# Fitting a nanobody to an Acinetobacter antitoxin domain

The site posed a problem of mixed chemistry: hydrophobic side chains lay among lysines and an arginine on the target's helices, beside a loop bearing aspartates. Covering such a surface means displacing water from charged groups, which is costly unless they find new partners.

The target was an Acinetobacter antitoxin Xre-like helix-turn-helix domain-containing protein, and the binder was a nanobody. All structures and changes in binding described here were computed, not measured.

Target sequence: MRKTLEKIAKQKKVLAKSVLSAAKQLGLTQDQLAIVLNLDSVETLNSLELDPDSSQGELAIILIRIAISLDALTGGEAKWMQHFMNVTQ

Starting nanobody: QLQLQESGPGLVKPSETLSLTCTVSGGDVNYLLYYLSWIRQPPGKGLEWIGHISLSGSTKYNPSLKNRVTISVDTSKNQFSLKLSSVTAADTAVYYCARIDRILGAIDSRGQGTLVTVSS

In silico complex, binder last:
Amino acid sequence: MRKTLEKIAKQKKVLAKSVLSAAKQLGLTQDQLAIVLNLDSVETLNSLELDPDSSQGELAIILIRIAISLDALTGGEAKWMQHFMNVTQ
Amino acid sequence: QLQLQESGPGLVKPSETLSLTCTVSGGDVNYLLYYLSWIRQPPGKGLEWIGHISLSGSTKYNPSLKNRVTISVDTSKNQFSLKLSSVTAADTAVYYCARIDRILGAIDSRGQGTLVTVSS
């Protein structure tokens, strides 16, 4: 039980950090990101937790995939692999 | 190495419930975003997604299976399971369990598969 709760908490942190990185890559301000993710405010992202099973989390996953796909078209896939390795540490 | 292994009966009678367990063992278990998923391949046909479950219990199922599917996770045993009710001969297939990377949308790890035959 405790190890599963730790895994879930870390997944929420990974998603929050990853979507902030995707937003920077895509040129979104934090206010624009909150609109895209249908958040009431950016404070949810500043807590560094976003539930991947929430509707907001699913939108974040989509946004991250867009950022990865766009970066792949411009030759930057290794940057995202390095990002995920750094964030999961 | 992360390893997944399917287990359960290889023969199921029509109208009964097909029940399989996937045991997850070994490996460098990172805190990646993933689904635990069941996939099948009927003889001579392509792969068909059955459904998935997240660690927090959120499920999604293939609508073509008309709510006959239940997927559950038992984190204390490092297992997740499939129940497919009211089976017919059309449910004869090789069944695989898999872990899906939610960011990349790709299979991260897959079991070797187990044949389940539905027959009288």

Numbering runs sequentially along each chain, without an antibody scheme. Initially, the binder's CDR1 loop lay near target Gln11 and Leu15, CDR2 reached target Ile8 and Asp53, and CDR3 spanned target Pro52 and Arg65. Each candidate was made from, and compared with, the working design, meaning the best so far.

## L33S

Binder Leu33, in CDR1, rested against target Leu15 and Pro52. With serine substituted, the working design was predicted to remain much the better binder. The candidate could not be placed reliably, probably because a small polar residue left that hydrophobic patch uncovered.

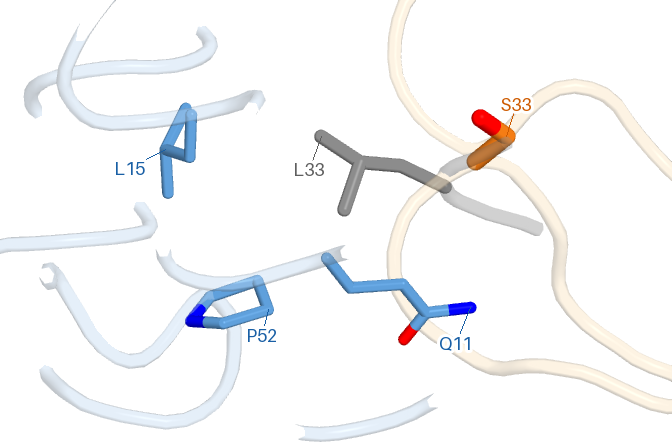
L33S overlaid on the earlier pose, with the old side chain gray, the new one orange, and target Gln11, Leu15 and Pro52 blue. The close-ups each come from a single predicted structure, whose polar contacts are dashed; some don't hold up in repeat predictions, and the text doesn't count them.

## S56N

In CDR2, Ser56 hydrogen-bonded to target Asp53. Asparagine here gave a predicted weaker binder, with no dependable pose. An amide can also donate hydrogen bonds, but its longer reach may have misplaced the donor.

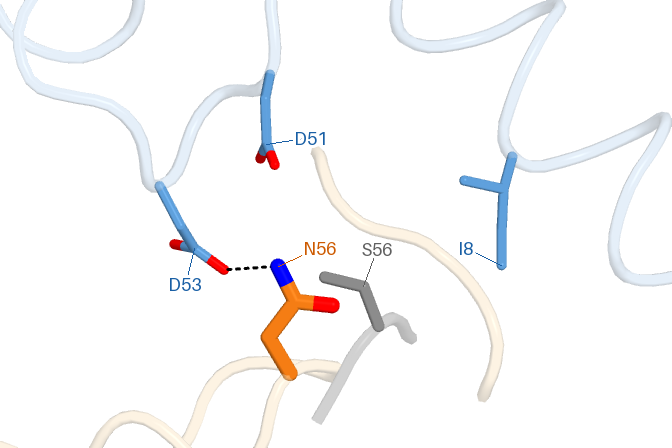
S56N beside target Ile8, Asp51 and Asp53.

## R102Q

Arg102 of CDR3 formed a salt bridge with target Asp53, lay against target Pro52 and hydrogen-bonded to that proline's backbone. Its own backbone bonded to target Arg65. For R102Q, predicted affinity fell sharply. No convincing arrangement emerged, plausibly because glutamine is shorter and lacks the charge to pair with aspartate.

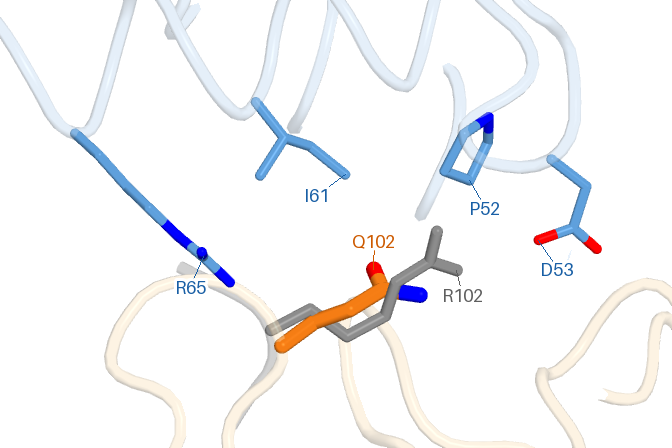
R102Q overlaid on the earlier pose, with target Pro52, Asp53 and Arg65.

## S56Y

Tyrosine replaced binder Ser56, a hydrogen-bond partner of target Asp53. The mutation was predicted to be strongly affinity-lowering, and its contacts were uncertain. Tyrosine kept a hydroxyl, but presumably held it too far out, on a bulky ring.

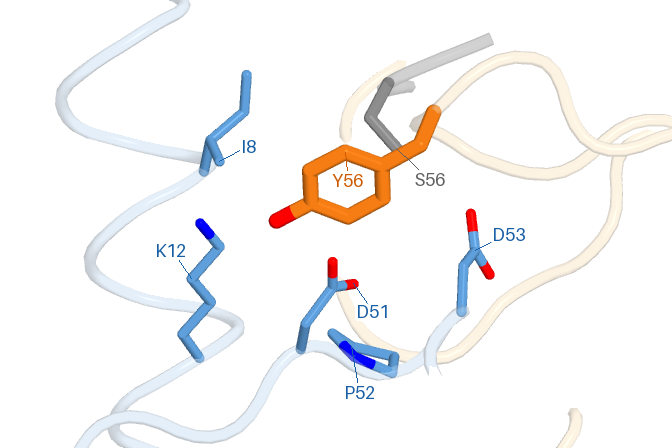
S56Y among target Ile8, Lys12, Asp51, Pro52 and Asp53.

## S56P

Proline at the same position removed the hydroxyl directed at target Asp53. Had it been adopted, much of the working design's predicted affinity would have gone. The complex was poorly defined; besides losing the bond, proline may have distorted CDR2.

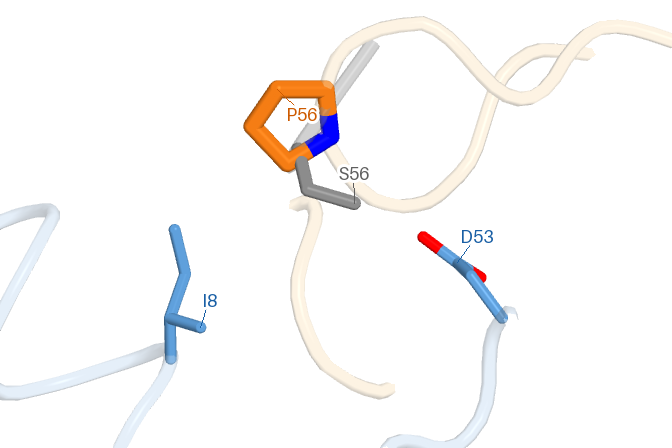
S56P overlaid on the earlier pose, near target Ile8 and Asp53.

## R102H

Histidine took the place of binder Arg102, which engaged target Pro52, Asp53 and Arg65. The prediction was a far poorer binder, without a trustworthy pose. Being short and mostly uncharged at neutral pH, histidine probably could not sustain the salt bridge.

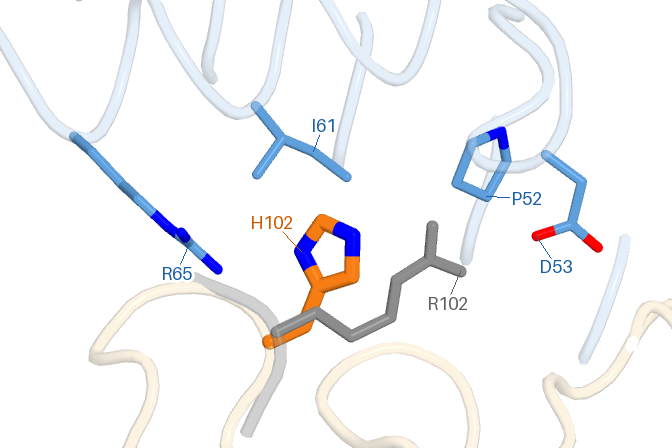
R102H overlaid on the earlier pose, with target Pro52, Asp53 and Arg65.

## Y31S/Y34S/S56I

Binder Tyr31 leaned on target Lys10, Tyr34 grazed target Gln11, and Ser56 bonded to target Asp53. With both tyrosines changed to serine and Ser56 to isoleucine, computed affinity dropped steeply. No reliable placement was found. The sensitivity of position 56 made isoleucine a suspect, but the effects could not be separated.

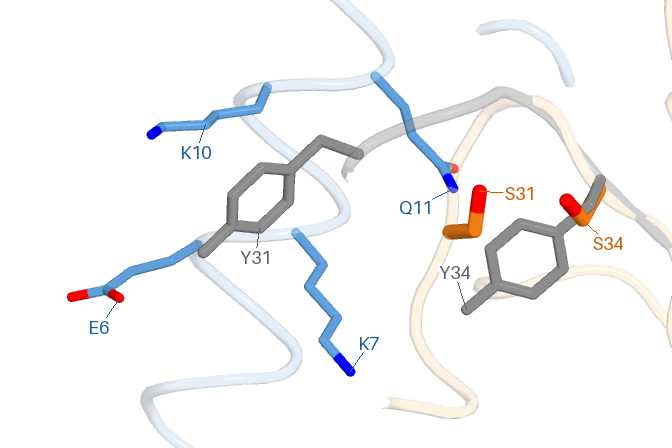
Y31S/Y34S overlaid on the earlier pose, with target Glu6, Lys7, Lys10 and Gln11.

## D28S/Y31E/S58K

In CDR1, Asp28 had no steady partner and Tyr31 touched target Lys10, while Ser58 of CDR2 sat against target Asp53. The combination was predicted to preserve affinity and was not carried forward.

Glu31 formed a salt bridge with target Lys7 and hydrogen-bonded to target Gln11. Lys58 paired with target Glu58 and bonded to the backbone of target Asp53. The backbone of binder Asn30 also reached target Lys7, but binder Leu33 left target Leu15, so gains and losses may have cancelled.

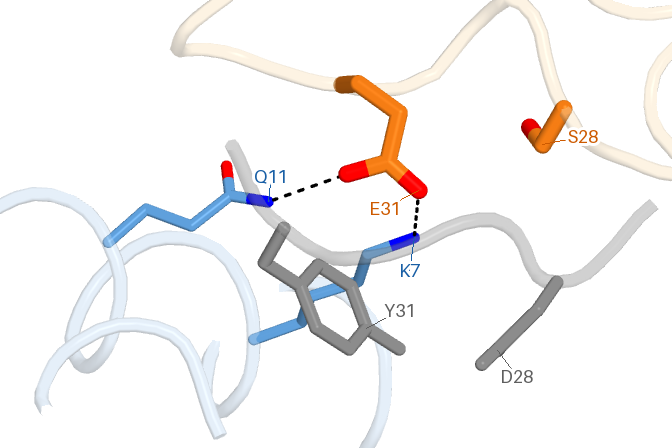
D28S/Y31E near target Lys7 and Gln11, with the old binder overlaid on the new pose.

## S56A

Alanine removed only the hydroxyl through which binder Ser56 met target Asp53. Against this candidate, the working design was expected to remain the better binder. The new pose was uncertain, but since alanine adds no bulk, the result suggested that the hydrogen bond itself mattered.

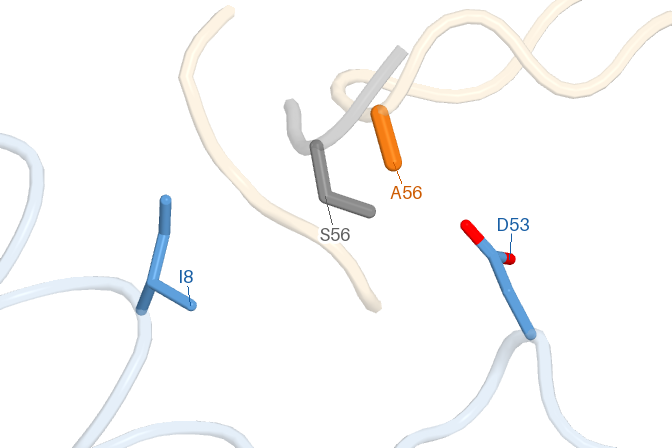
S56A beside target Ile8 and Asp53.

## N30S/Y31E/L55Y

Binder Asn30 lacked a lasting contact, Tyr31 met target Lys10, and Leu55 of CDR2 lay across target Lys7 and Ile8. This candidate was a predicted better binder and became the working design.

Ser30 stayed unengaged, while Glu31 again bonded to target Lys7 and Gln11. Tyr55 packed against target Ile8, Lys12 and Pro52 and hydrogen-bonded to target Lys12 and Asp51. Binder Leu104 gained contact with target Ile68, although Leu32 lost its backbone bond to target Gln11. A ring with a polar tip seemed suited to this mixed surface, but no mutation was isolated.

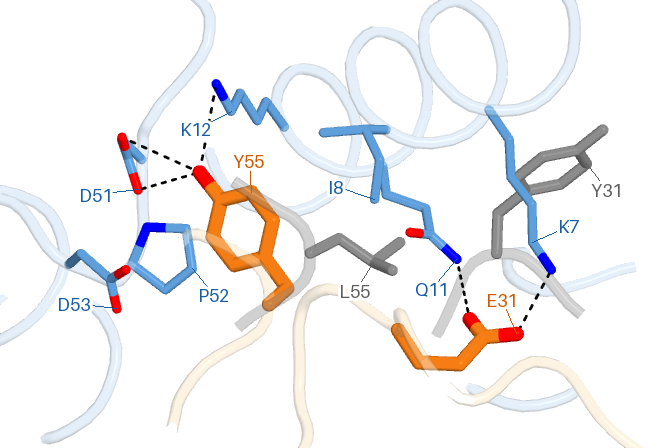
Y31E/L55Y with target Lys7, Ile8, Gln11, Lys12, Asp51 and Pro52.

## Y55K

Lysine replaced the binder's new Tyr55, which spanned target Ile8, Lys12, Asp51 and Pro52. Predicted affinity fell a long way, and no clear pose remained. Loss of the ring was a likely cause, perhaps compounded by repulsion from target Lys12.

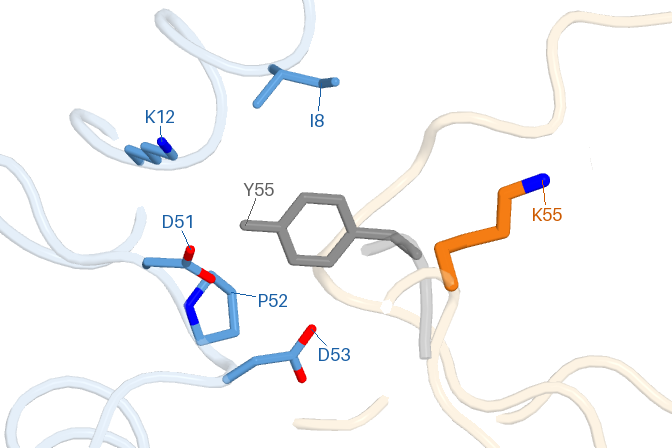
Y55K among target Ile8, Lys12, Asp51 and Pro52.

## S54K

Ser54 in CDR2 also hydrogen-bonded to target Asp53. Lysine here was computed to be severely affinity-lowering, leaving the binding geometry unresolved. Despite its complementary charge, it was probably too long for a position so close to the aspartate.

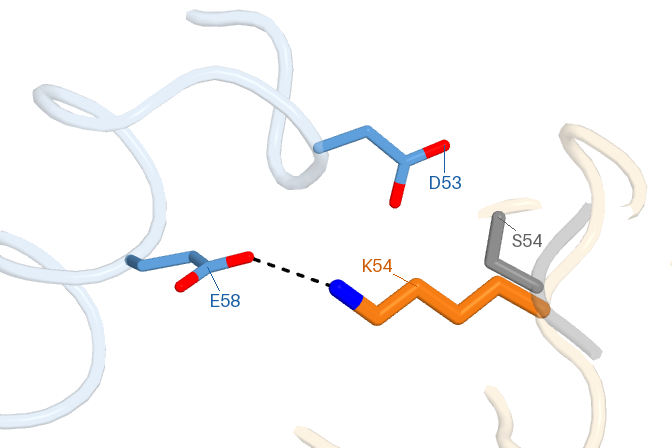
S54K beside target Asp53 and Glu58.

## R102P

Proline replaced binder Arg102, the partner of target Pro52, Asp53 and Arg65. If kept, it would have given a far weaker predicted binder than the working design. No credible pose was obtained. Proline cannot form the salt bridge and may also have bent the CDR3 backbone.

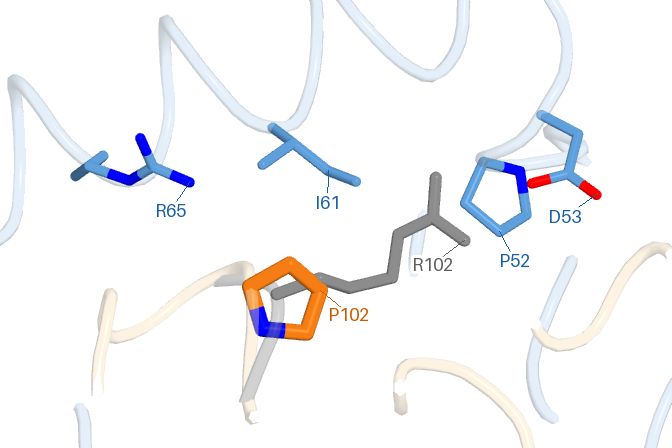
R102P overlaid on the earlier pose, with target Pro52, Asp53 and Arg65.

## L32S

Leu32 of CDR1 nestled among target Ile8, Gln11, Lys12 and Pro52. Serine made for a poorer binder in the prediction. It hydrogen-bonded to target Gln11 through both backbone and side chain, but packed only against target Pro52. Among neighbouring shifts, binder Glu31 lost its bond to target Gln11, and Tyr55 left target Pro52. The new polar bonds apparently did not repay the lost packing.

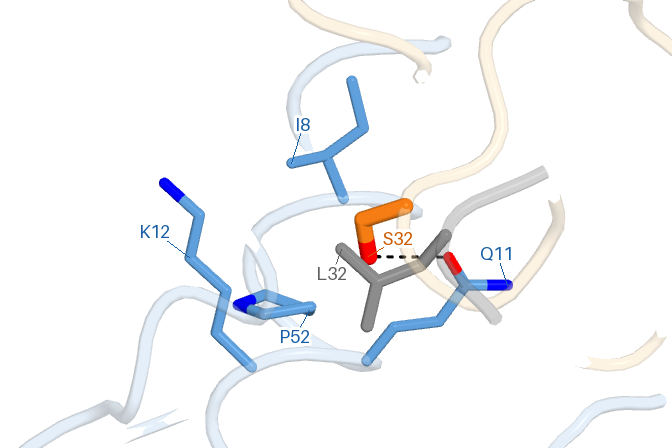
L32S among target Ile8, Gln11, Lys12 and Pro52.

## L32I

Binder Leu32, still set among target Ile8, Gln11, Lys12 and Pro52, was changed to its isomer. Predicted affinity rose, and L32I joined the working design. Ile32 kept those contacts and restored the backbone bond to target Gln11, although binder Leu104 slipped from target Ile68. Serine had made that bond too, so the advantage probably lay in combining it with hydrophobic bulk.

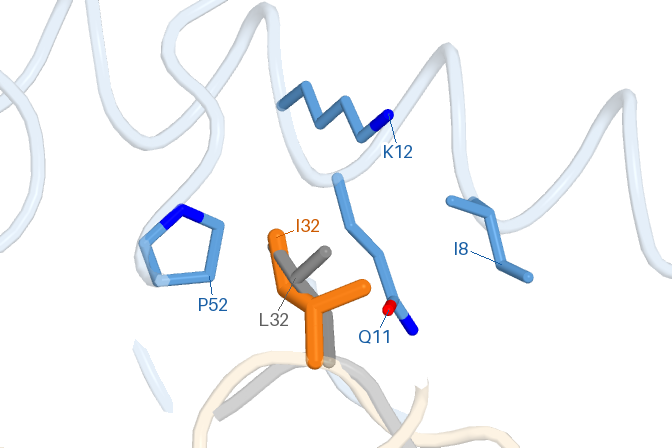
L32I among target Ile8, Gln11, Lys12 and Pro52.

## I103Q

In CDR3, Ile103 pressed against target Ile61 and Ile64, and its backbone bonded to target Arg65. Glutamine was predicted to be affinity-lowering. Only the backbone bond survived, suggesting that an amide was a poor match for this hydrophobic helix face.

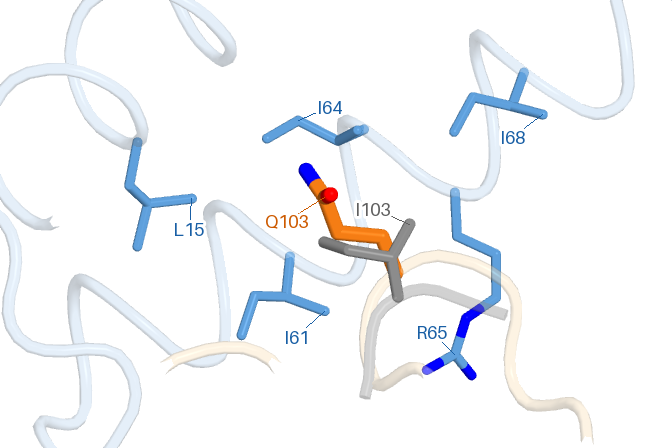
I103Q near target Ile61, Ile64, Arg65 and Ile68.

## Y55N

Binder Tyr55 now covered target Ile8, Lys12, Pro52 and Asp53 and hydrogen-bonded to target Asp51. With asparagine substituted, the working design stayed far ahead in predicted binding. Asn55 held no steady contact, and binder Glu31 lost its bond to target Gln11. As with lysine, polarity seemed unable to replace a broad packing surface.

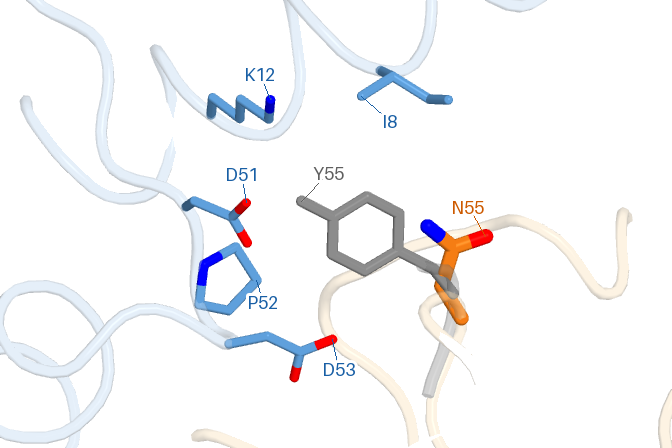
Y55N among target Ile8, Lys12, Asp51, Pro52 and Asp53.

## G105Q

Gly105 of CDR3 had no consistent contact with the target. Glutamine gave a predicted stronger binder and was kept. It lay against target Arg65, while binder Leu104 regained target Ile68. The benefit probably came from extending CDR3's packing along that helix.

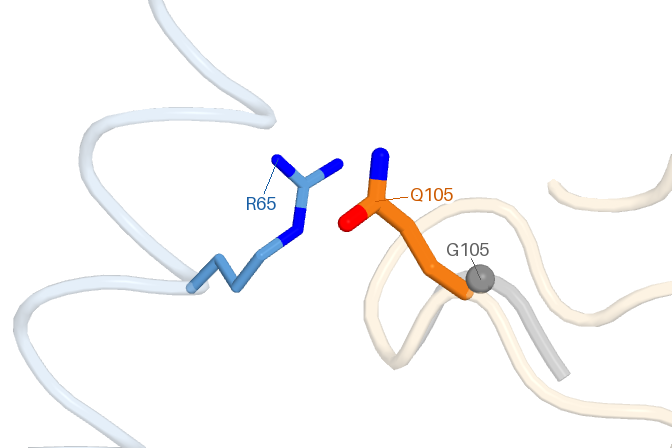
G105Q beside target Arg65.

## S58K

Binder Ser58, now only brushing target Asp53, was changed to lysine on its own. Predicted affinity stayed about level, and the working design kept serine. Lys58 again formed a salt bridge with target Glu58, perhaps earning no more than it cost to strip water from the charges.

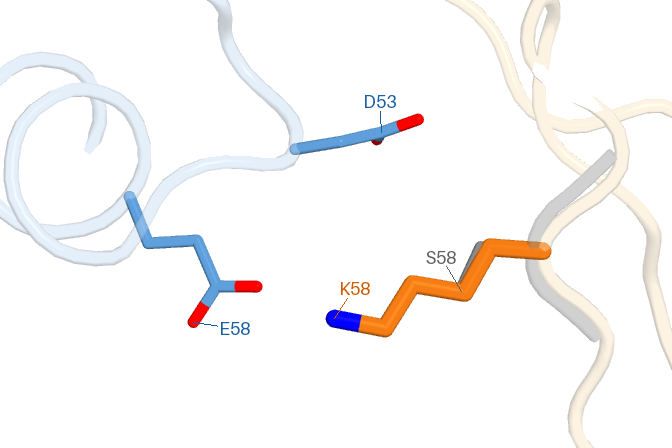
S58K beside target Asp53 and Glu58.

## N30S/Y31E/L32I/L55Y/G105Q

The best design overall carried these mutations. It was predicted to bind far better than the starting nanobody, with moderate confidence in the modelled interface.

Final nanobody: QLQLQESGPGLVKPSETLSLTCTVSGGDVSEILYYLSWIRQPPGKGLEWIGHISYSGSTKYNPSLKNRVTISVDTSKNQFSLKLSSVTAADTAVYYCARIDRILQAIDSRGQGTLVTVSS

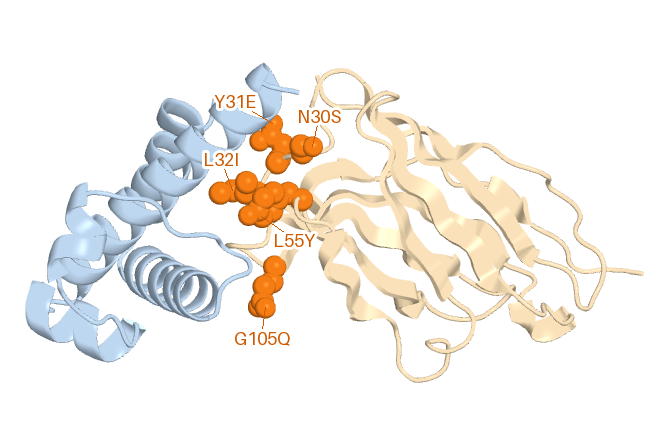
The final complex, with the target pale blue, the binder pale orange and side chains that differ from the start as orange spheres.

## What the target asked of a binder

Around target Asp53, the predictions favored short hydroxyl donors at binder positions 54 and 56 and arginine at 102. Every replacement tried at these positions lowered predicted binding.

On the helices they favored hydrophobic bulk: binder Ile32 between target Ile8 and Pro52, Leu33 on target Leu15 and Ile61, and Ile103 on target Ile61, Ile64 and Phe84. Binder Tyr55 linked the target's helix and loop, and Gln105 added packing on target Arg65. Binder Asp28 and Glu31 ended up paired with target Lys7, though neither contribution was isolated.

The predictions argued against making the hydrophobic positions polar, trading the ring at 55 for lysine or asparagine, or assuming that an added salt bridge would help. They favored mutations that kept the bonds to target Asp53 while preserving or extending the packing around them.